Scientist: The target is a bacterial cadmium, zinc and cobalt-transporting ATPase.

Target sequence: MKKKFKLQDLDCANCAAKMEEAIKKIQGVSDANVSFMTQKMTIEAEDGRFDEIMQEVVAVCKKVEPDCVIQL

Starting nanobody, numbered sequentially along the chain: QWQLVESGGGLVQAGGSLRLSCTASGFTLRDYGFAWYRQTAGNEREWVAFILINGRTFYAKSVKGRFTISRDNAKNTVYLQMNSLKPEDTAVYYCATVRDDDEYDEDYTYWGQGTPVTVSS

Predicted starting complex, target first:
Amino acid sequence: MKKKFKLQDLDCANCAAKMEEAIKKIQGVSDANVSFMTQKMTIEAEDGRFDEIMQEVVAVCKKVEPDCVIQL
Amino acid sequence: QWQLVESGGGLVQAGGSLRLSCTASGFTLRDYGFAWYRQTAGNEREWVAFILINGRTFYAKSVKGRFTISRDNAKNTVYLQMNSLKPEDTAVYYCATVRDDDEYDEDYTYWGQGTPVTVSS
Repeated sequence: MKKKFKLQDLDCANCAAKMEEAIKKIQGVSDANVSFMTQKMTIEAEDGRFDEIMQEVVAVCKKVEPDCVIQL
Repeated sequence: QWQLVESGGGLVQAGGSLRLSCTASGFTLRDYGFAWYRQTAGNEREWVAFILINGRTFYAKSVKGRFTISRDNAKNTVYLQMNSLKPEDTAVYYCATVRDDDEYDEDYTYWGQGTPVTVSS
């Protein structure tokens, strides 16, 4: 399953890169992209675990940039 | 067809200034964010500046306070004003934009051909 999400208050370009790298390490994620220029992220992950994986994505991104909100 | 064409590069002495231009064709610049990147001998492109669709600007630490990204929607052009240039700023400069079609999951990045900048000491 592959889904695109808008990001709110992503104000740090280096944080976007850190988020992307951290998301790629989550088990069940096959691809991730966090684009500072478009203010969006794309997550490709296991269909049966996608909602569970997105909870981990939110947690990882919160550690990198607490003010950034993923619009689920 | 979407196209980006950079211009304004050249040879300049340290402490000097240059203004780079990036002219877009095939689409309306106003609807997209833009970035300037540069590439030095080492072959990895690095971001320099972003201008988002809402007009907010962001700069790499190494250029903050010296470089200014701006856009002129009437001319369909993005600029990079480079002041107080250093030899370390020597690179090929590229402008870029991302076409993010919501109907498809695949984004596509468009790059210009690049404009070389050499800063002599």

Colleague: Every structure and every effect on binding here is computed rather than measured.

Scientist: Does changing the binder's D to E at position 100, in CDR3, undermine what the starting design does well?

Colleague: No, it is predicted to keep pace. D100 forms a salt bridge with target K40. The longer glutamate keeps it, adds one to target K4 and rests against target T38 and K40. The extra contacts bring no clear benefit, so D100 stays.

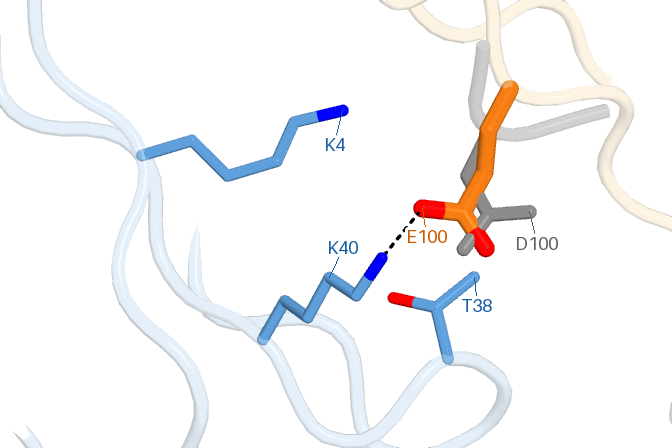
D to E at binder position 100 near target K4, T38 and K40, with the old side chain gray, the new one orange and target residues blue. These views use one predicted model apiece and draw its polar contacts as dashes; the text follows the consensus of the predictions, so the two can differ.

Scientist: Gain, loss or no change from D to Y at position 100 with D to Q at position 101, both in CDR3?

Colleague: A large predicted loss. The mutant cannot be placed reliably on the target. It gives up the acid that pairs with target K40 and another that only grazes target K4, but this pair alone cannot show which matters.

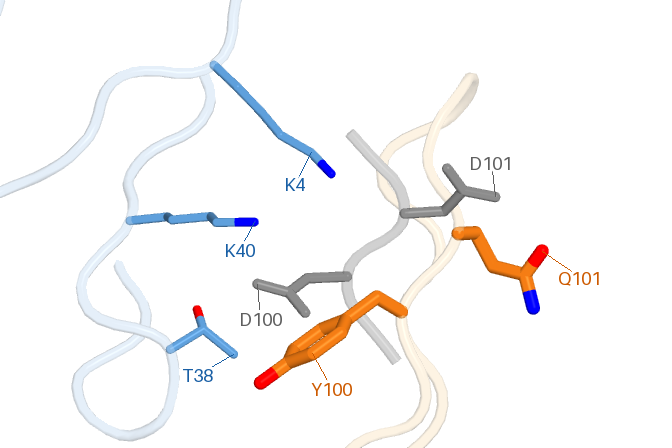
D to Y at binder position 100 and D to Q at 101, near target K4, T38 and K40.

Scientist: How would you characterise D to Y at position 100 alone?

Colleague: Predicted binding is severely impaired, again without a dependable structure. So the tyrosine is enough to do the damage, probably because a bulky, neutral ring cannot replace the salt bridge to target K40.

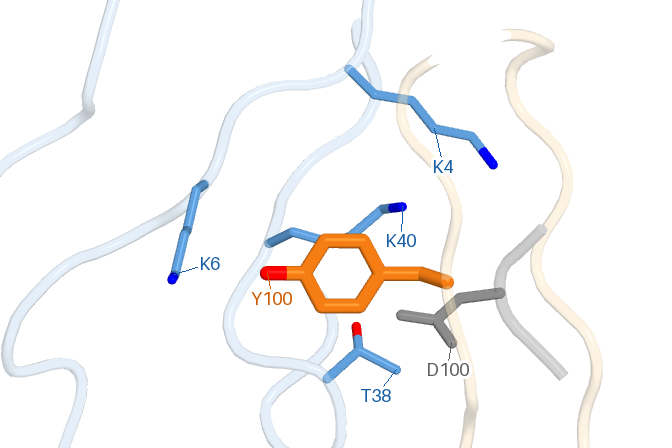
D to Y at binder position 100, near target K4, K6, T38 and K40.

Scientist: Does D to S at position 101 undermine the working design?

Colleague: No, predicted binding holds about level. The aspartate hardly meets target K4, while the serine residue makes a backbone hydrogen bond to it. This charge seems dispensable, but without an improvement, D101 stays.

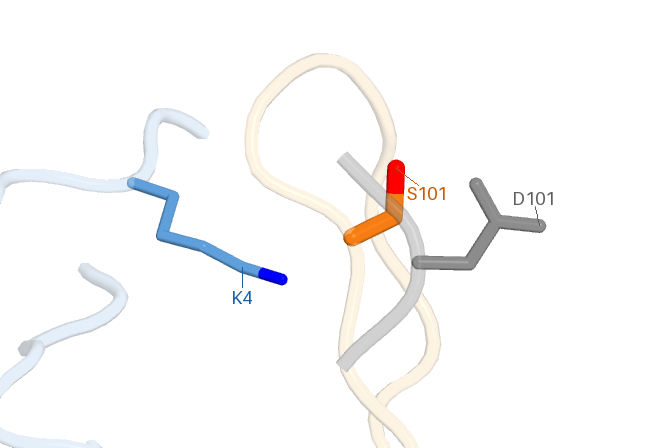
D to S at binder position 101, beside target K4.

Scientist: Gain, loss or no change from R to F at position 56, in CDR2, with Y to S at position 104, in CDR3?

Colleague: A predicted loss. Binder R56 forms a salt bridge with target D11, which phenylalanine cannot do, while binder Y104 has no steady target contact. The missing bridge is a plausible cause, but the changes come together and the mutant's placement is uncertain.

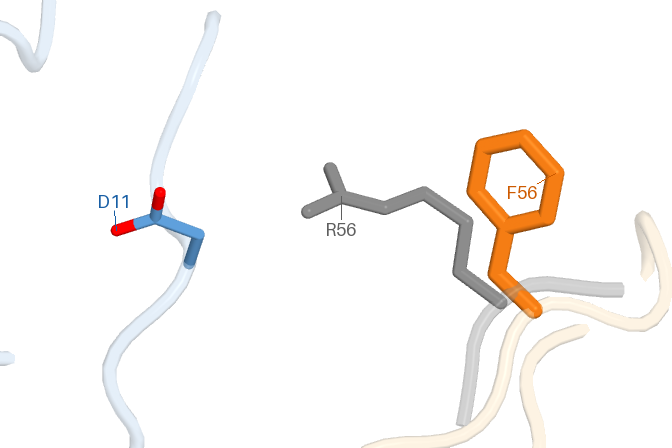
R to F at binder position 56, beside target D11.

Scientist: Characterise the outcome of F to Y at position 50, in CDR2.

Colleague: Improved binding is predicted, and Y50 enters the working design. Both rings lie against target A13, F36 and M37, a hydrophobic patch formed by helical residues. Tyrosine preserves that aromatic packing and adds a hydroxyl, though the unchanged contacts don't explain the gain.

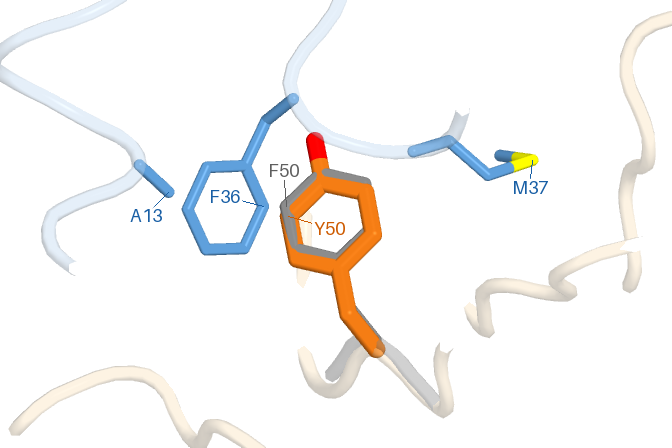
F to Y at binder position 50, near target A13, F36 and M37.

Scientist: Does F to G at position 34, in CDR1, undermine this working design?

Colleague: Yes, predicted binding falls sharply, and no reliable complex emerges. Binder F34 only brushes target M37, so direct contact explains little. Replacing a large side chain with flexible glycine may remove support for the nanobody's own binding surface.

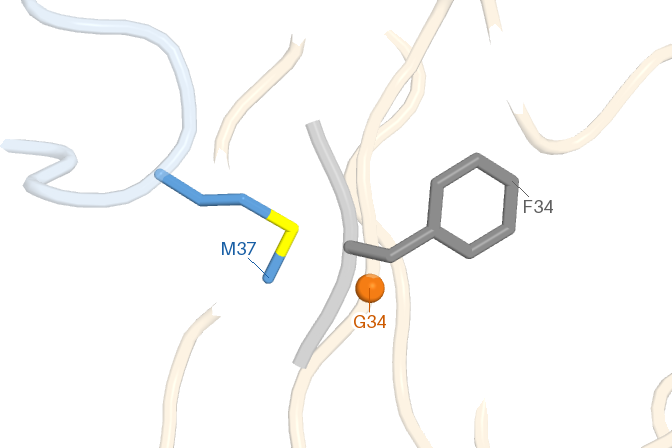
F to G at binder position 34, beside target M37.

Scientist: Gain, loss or no change from F to Q at position 34?

Colleague: A predicted gain, so Q34 joins Y50 in the working design. Glutamine also just skims target M37, but binder D100 gains a backbone hydrogen bond to target K40. The benefit may be indirect, with a fairly long polar side chain helping CDR3 settle.

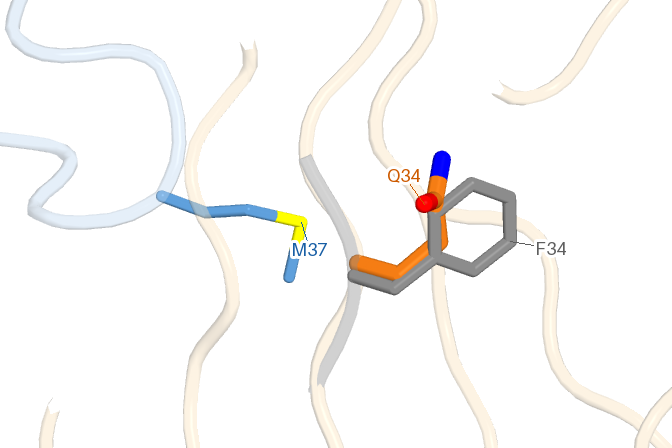
F to Q at binder position 34, beside target M37.

Scientist: What is the binding outcome of D to P at position 107, in CDR3?

Colleague: Impaired, in the prediction, so D107 stays. Its salt bridge to target K4 gives way to a glancing contact with target N33. Binder D100 picks up a bridge to that lysine but loses its packing against target T38, and binder D105 gains a backbone hydrogen bond to the same lysine. Apparently this rearrangement doesn't repay the loss.

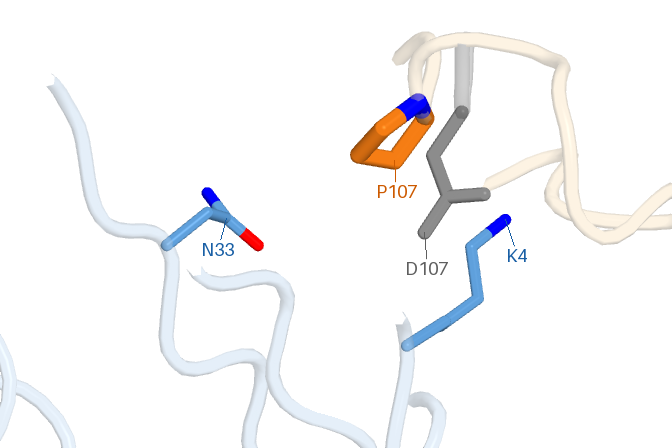
D to P at binder position 107, near target K4 and N33.

Scientist: Does Y to I at position 50, with D to R at position 100, undermine what already works?

Colleague: Yes, the predicted loss is large, with no trustworthy placement. Isoleucine removes the ring covering target A13, F36 and M37. Binder D100 has backbone hydrogen bonds to target K4 and K40 and a salt bridge to the latter, so arginine would put a positive charge beside lysines. Either change could be costly.

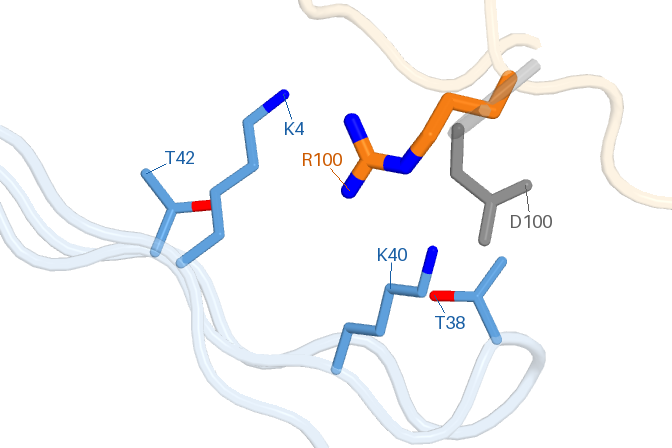
D to R at binder position 100, near target K4, T38, K40 and T42.

Scientist: Gain, loss or no change from Q to S at position 34?

Colleague: A large predicted loss. The faint contact with target M37 persists, but binder D100 loses its backbone hydrogen bond to target K40. That may be only part of it, since the F34 design lacks this bond too. With glycine and serine both faring badly, the position seems to need some bulk.

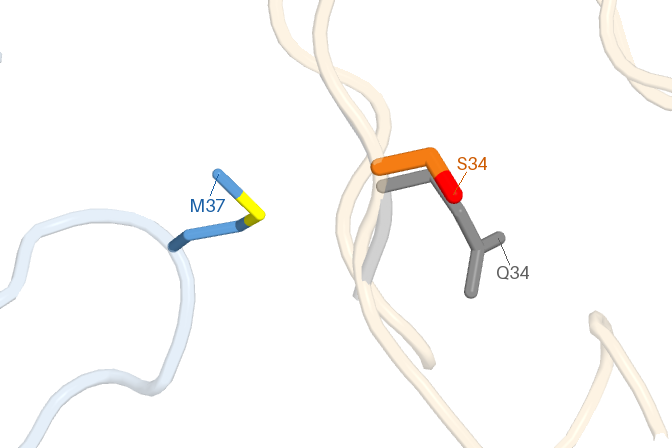
Q to S at binder position 34, beside target M37.

Scientist: Characterise D to Y at position 100, now that the binder carries Y50 and Q34.

Colleague: Predicted binding is again severely impaired, and the new contacts are unresolved. Aspartate fits against target T38 and bonds with target K4 and K40. The improvements elsewhere don't appear to make that small acid replaceable by a ring.

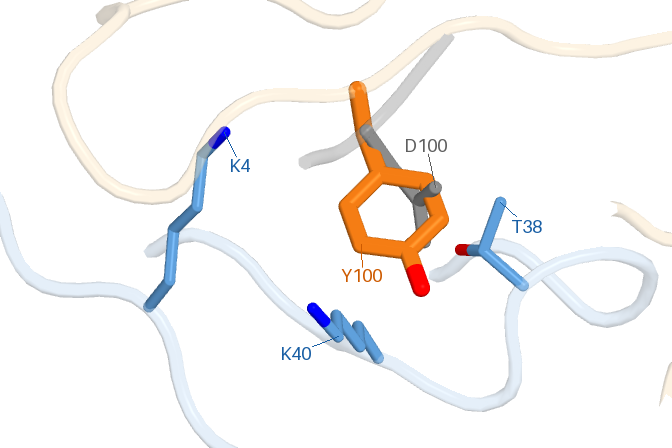
D to Y at binder position 100, near target K4, T38 and K40.

Scientist: Does A to F at position 35, in CDR1, undermine the working design?

Colleague: Yes, it is predicted to bind far worse. The alanine has only marginal contact with target M37, and the mutant has no convincing bound arrangement. A large ring may crowd the nanobody's own residues and distort its binding face.

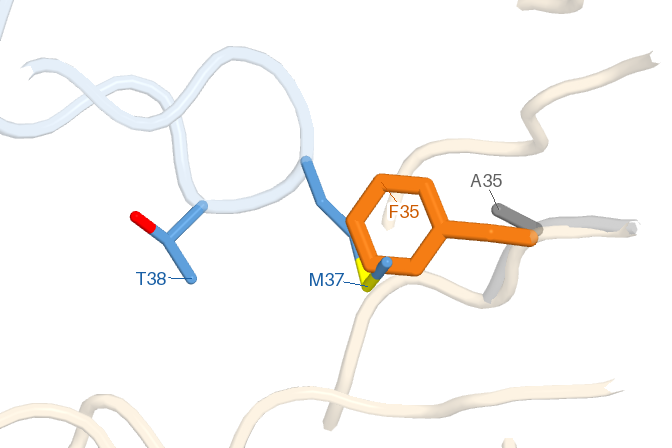
A to F at binder position 35, overlaid on the working design's pose near target M37 and T38.

Scientist: Gain, loss or no change from Y to R at position 50 with D to T at position 107?

Colleague: A large predicted loss, with the binding geometry left uncertain. Arginine would bring charge to the hydrophobic patch of target A13, F36 and M37, while threonine cannot keep the salt bridge to target K4. Both look unfavorable, but their effects can't be separated.

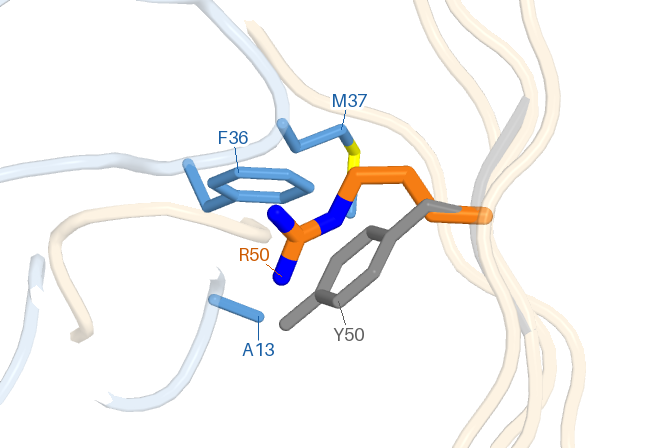
Y to R at binder position 50, overlaid on the working design's pose near target A13, F36 and M37.

Scientist: How does binding fare with G to R at position 33, in CDR1, and D to T at position 102, in CDR3?

Colleague: It is predicted to be greatly impaired. In the working design, G33 scarcely reaches target M37 and D102 only grazes target K4, and the mutant can't be placed with confidence, so contacts say little. Arginine may be too large, and both changes make the binder less negative near a lysine-rich surface.

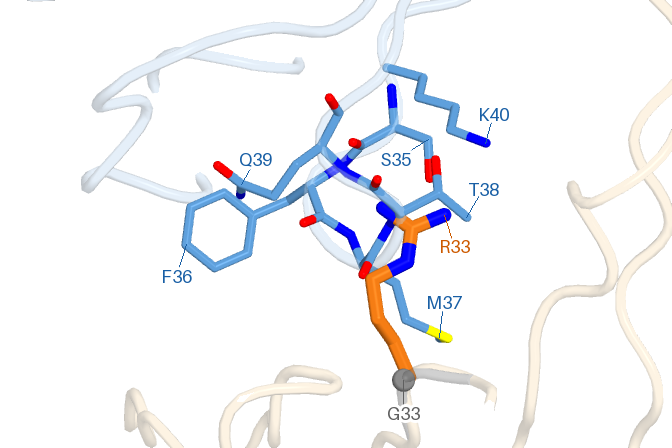
G to R at binder position 33, overlaid on the working design's pose near target S35 through K40.

Scientist: Does E to F at position 106, with D to P at position 107, undermine what CDR3 does well?

Colleague: No, it is predicted to build on it, and both changes join the working design. The old acids form salt bridges with target K2 and K4. Now F106 spreads across the target's strands at K2, D31, A32, N33, T42 and E44, and P107 sits against target N33. Binder D100 switches its salt bridge from target K40 to K4 and gains a hydrogen bond to target T38.

Proline alone is unfavorable in the same background, so adding phenylalanine makes the difference, perhaps by covering the carbon-rich parts of those mostly polar side chains. Whether it needs the proline is untested.

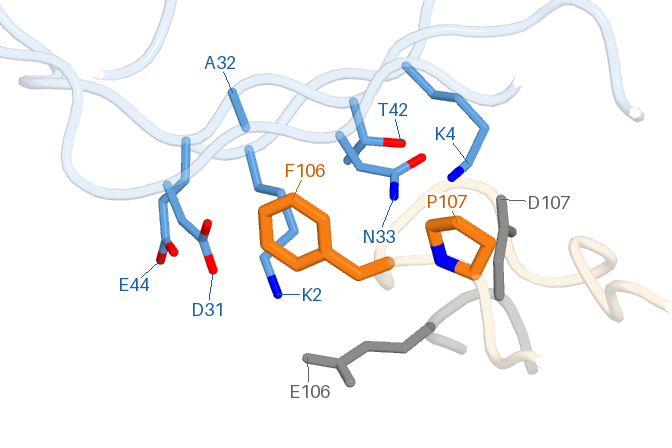
E to F at binder position 106 and D to P at 107, near target K2, K4, D31, A32, N33, T42 and E44.

Scientist: Gain, loss or no change from Y to Q at position 104, in CDR3?

Colleague: Essentially no predicted change, so Y104 stays. Either residue only brushes target K2, which may explain the tolerance. Binder E103 gains a salt bridge to target K40 without a clear benefit.

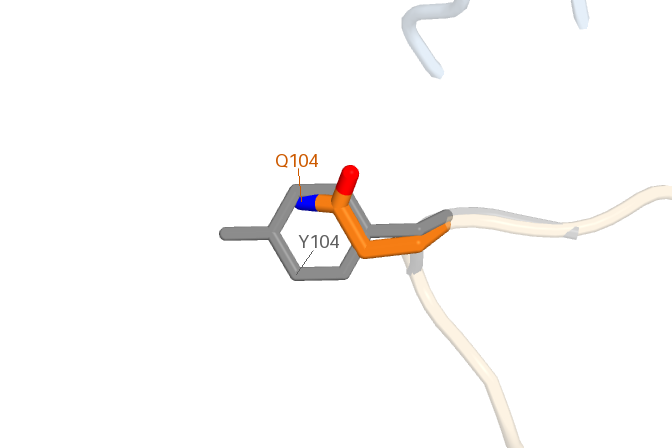
Y to Q at binder position 104, with no target residue close enough to be drawn.

Scientist: Which design comes out best overall?

Colleague: The one with F to Q at position 34, F to Y at 50, E to F at 106 and D to P at 107. It is predicted to bind far better than the start, with moderate confidence in the modelled interface.

Its sequence: QWQLVESGGGLVQAGGSLRLSCTASGFTLRDYGQAWYRQTAGNEREWVAYILINGRTFYAKSVKGRFTISRDNAKNTVYLQMNSLKPEDTAVYYCATVRDDDEYDFPYTYWGQGTPVTVSS

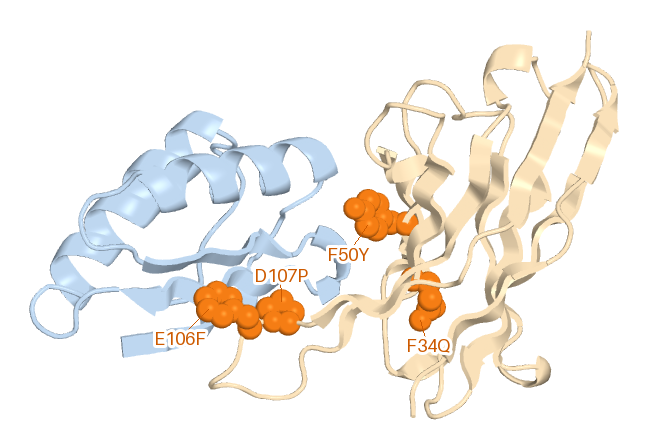
The whole final complex, with the target pale blue, the binder pale orange and side chains that differ from the start as orange spheres.

Scientist: What does this target want from a binder?

Colleague: The predictions favor aromatic rings on two surfaces. Binder Y50 covers the target's A13, F36 and M37 patch, with binder W47, L52, F58 and V98 around it. Binder F106, alongside P107, covers the target's strands around N33.

They also favor complementary charges: an acid at binder position 100 near target K4 and K40, and probably binder R56 opposite target D11. Binder D105 also pairs with target K2, though its importance is untested. In CDR1, glutamine does best of the residues tried at 34, and alanine is preferred to a ring at 35.

They argue against tyrosine at 100, tiny residues at 34 and phenylalanine at 35. Arginine at 33, 50 or 100 and isoleucine at 50 are suspect too, although each appears only alongside another change. An extra salt bridge does not by itself promise better predicted binding.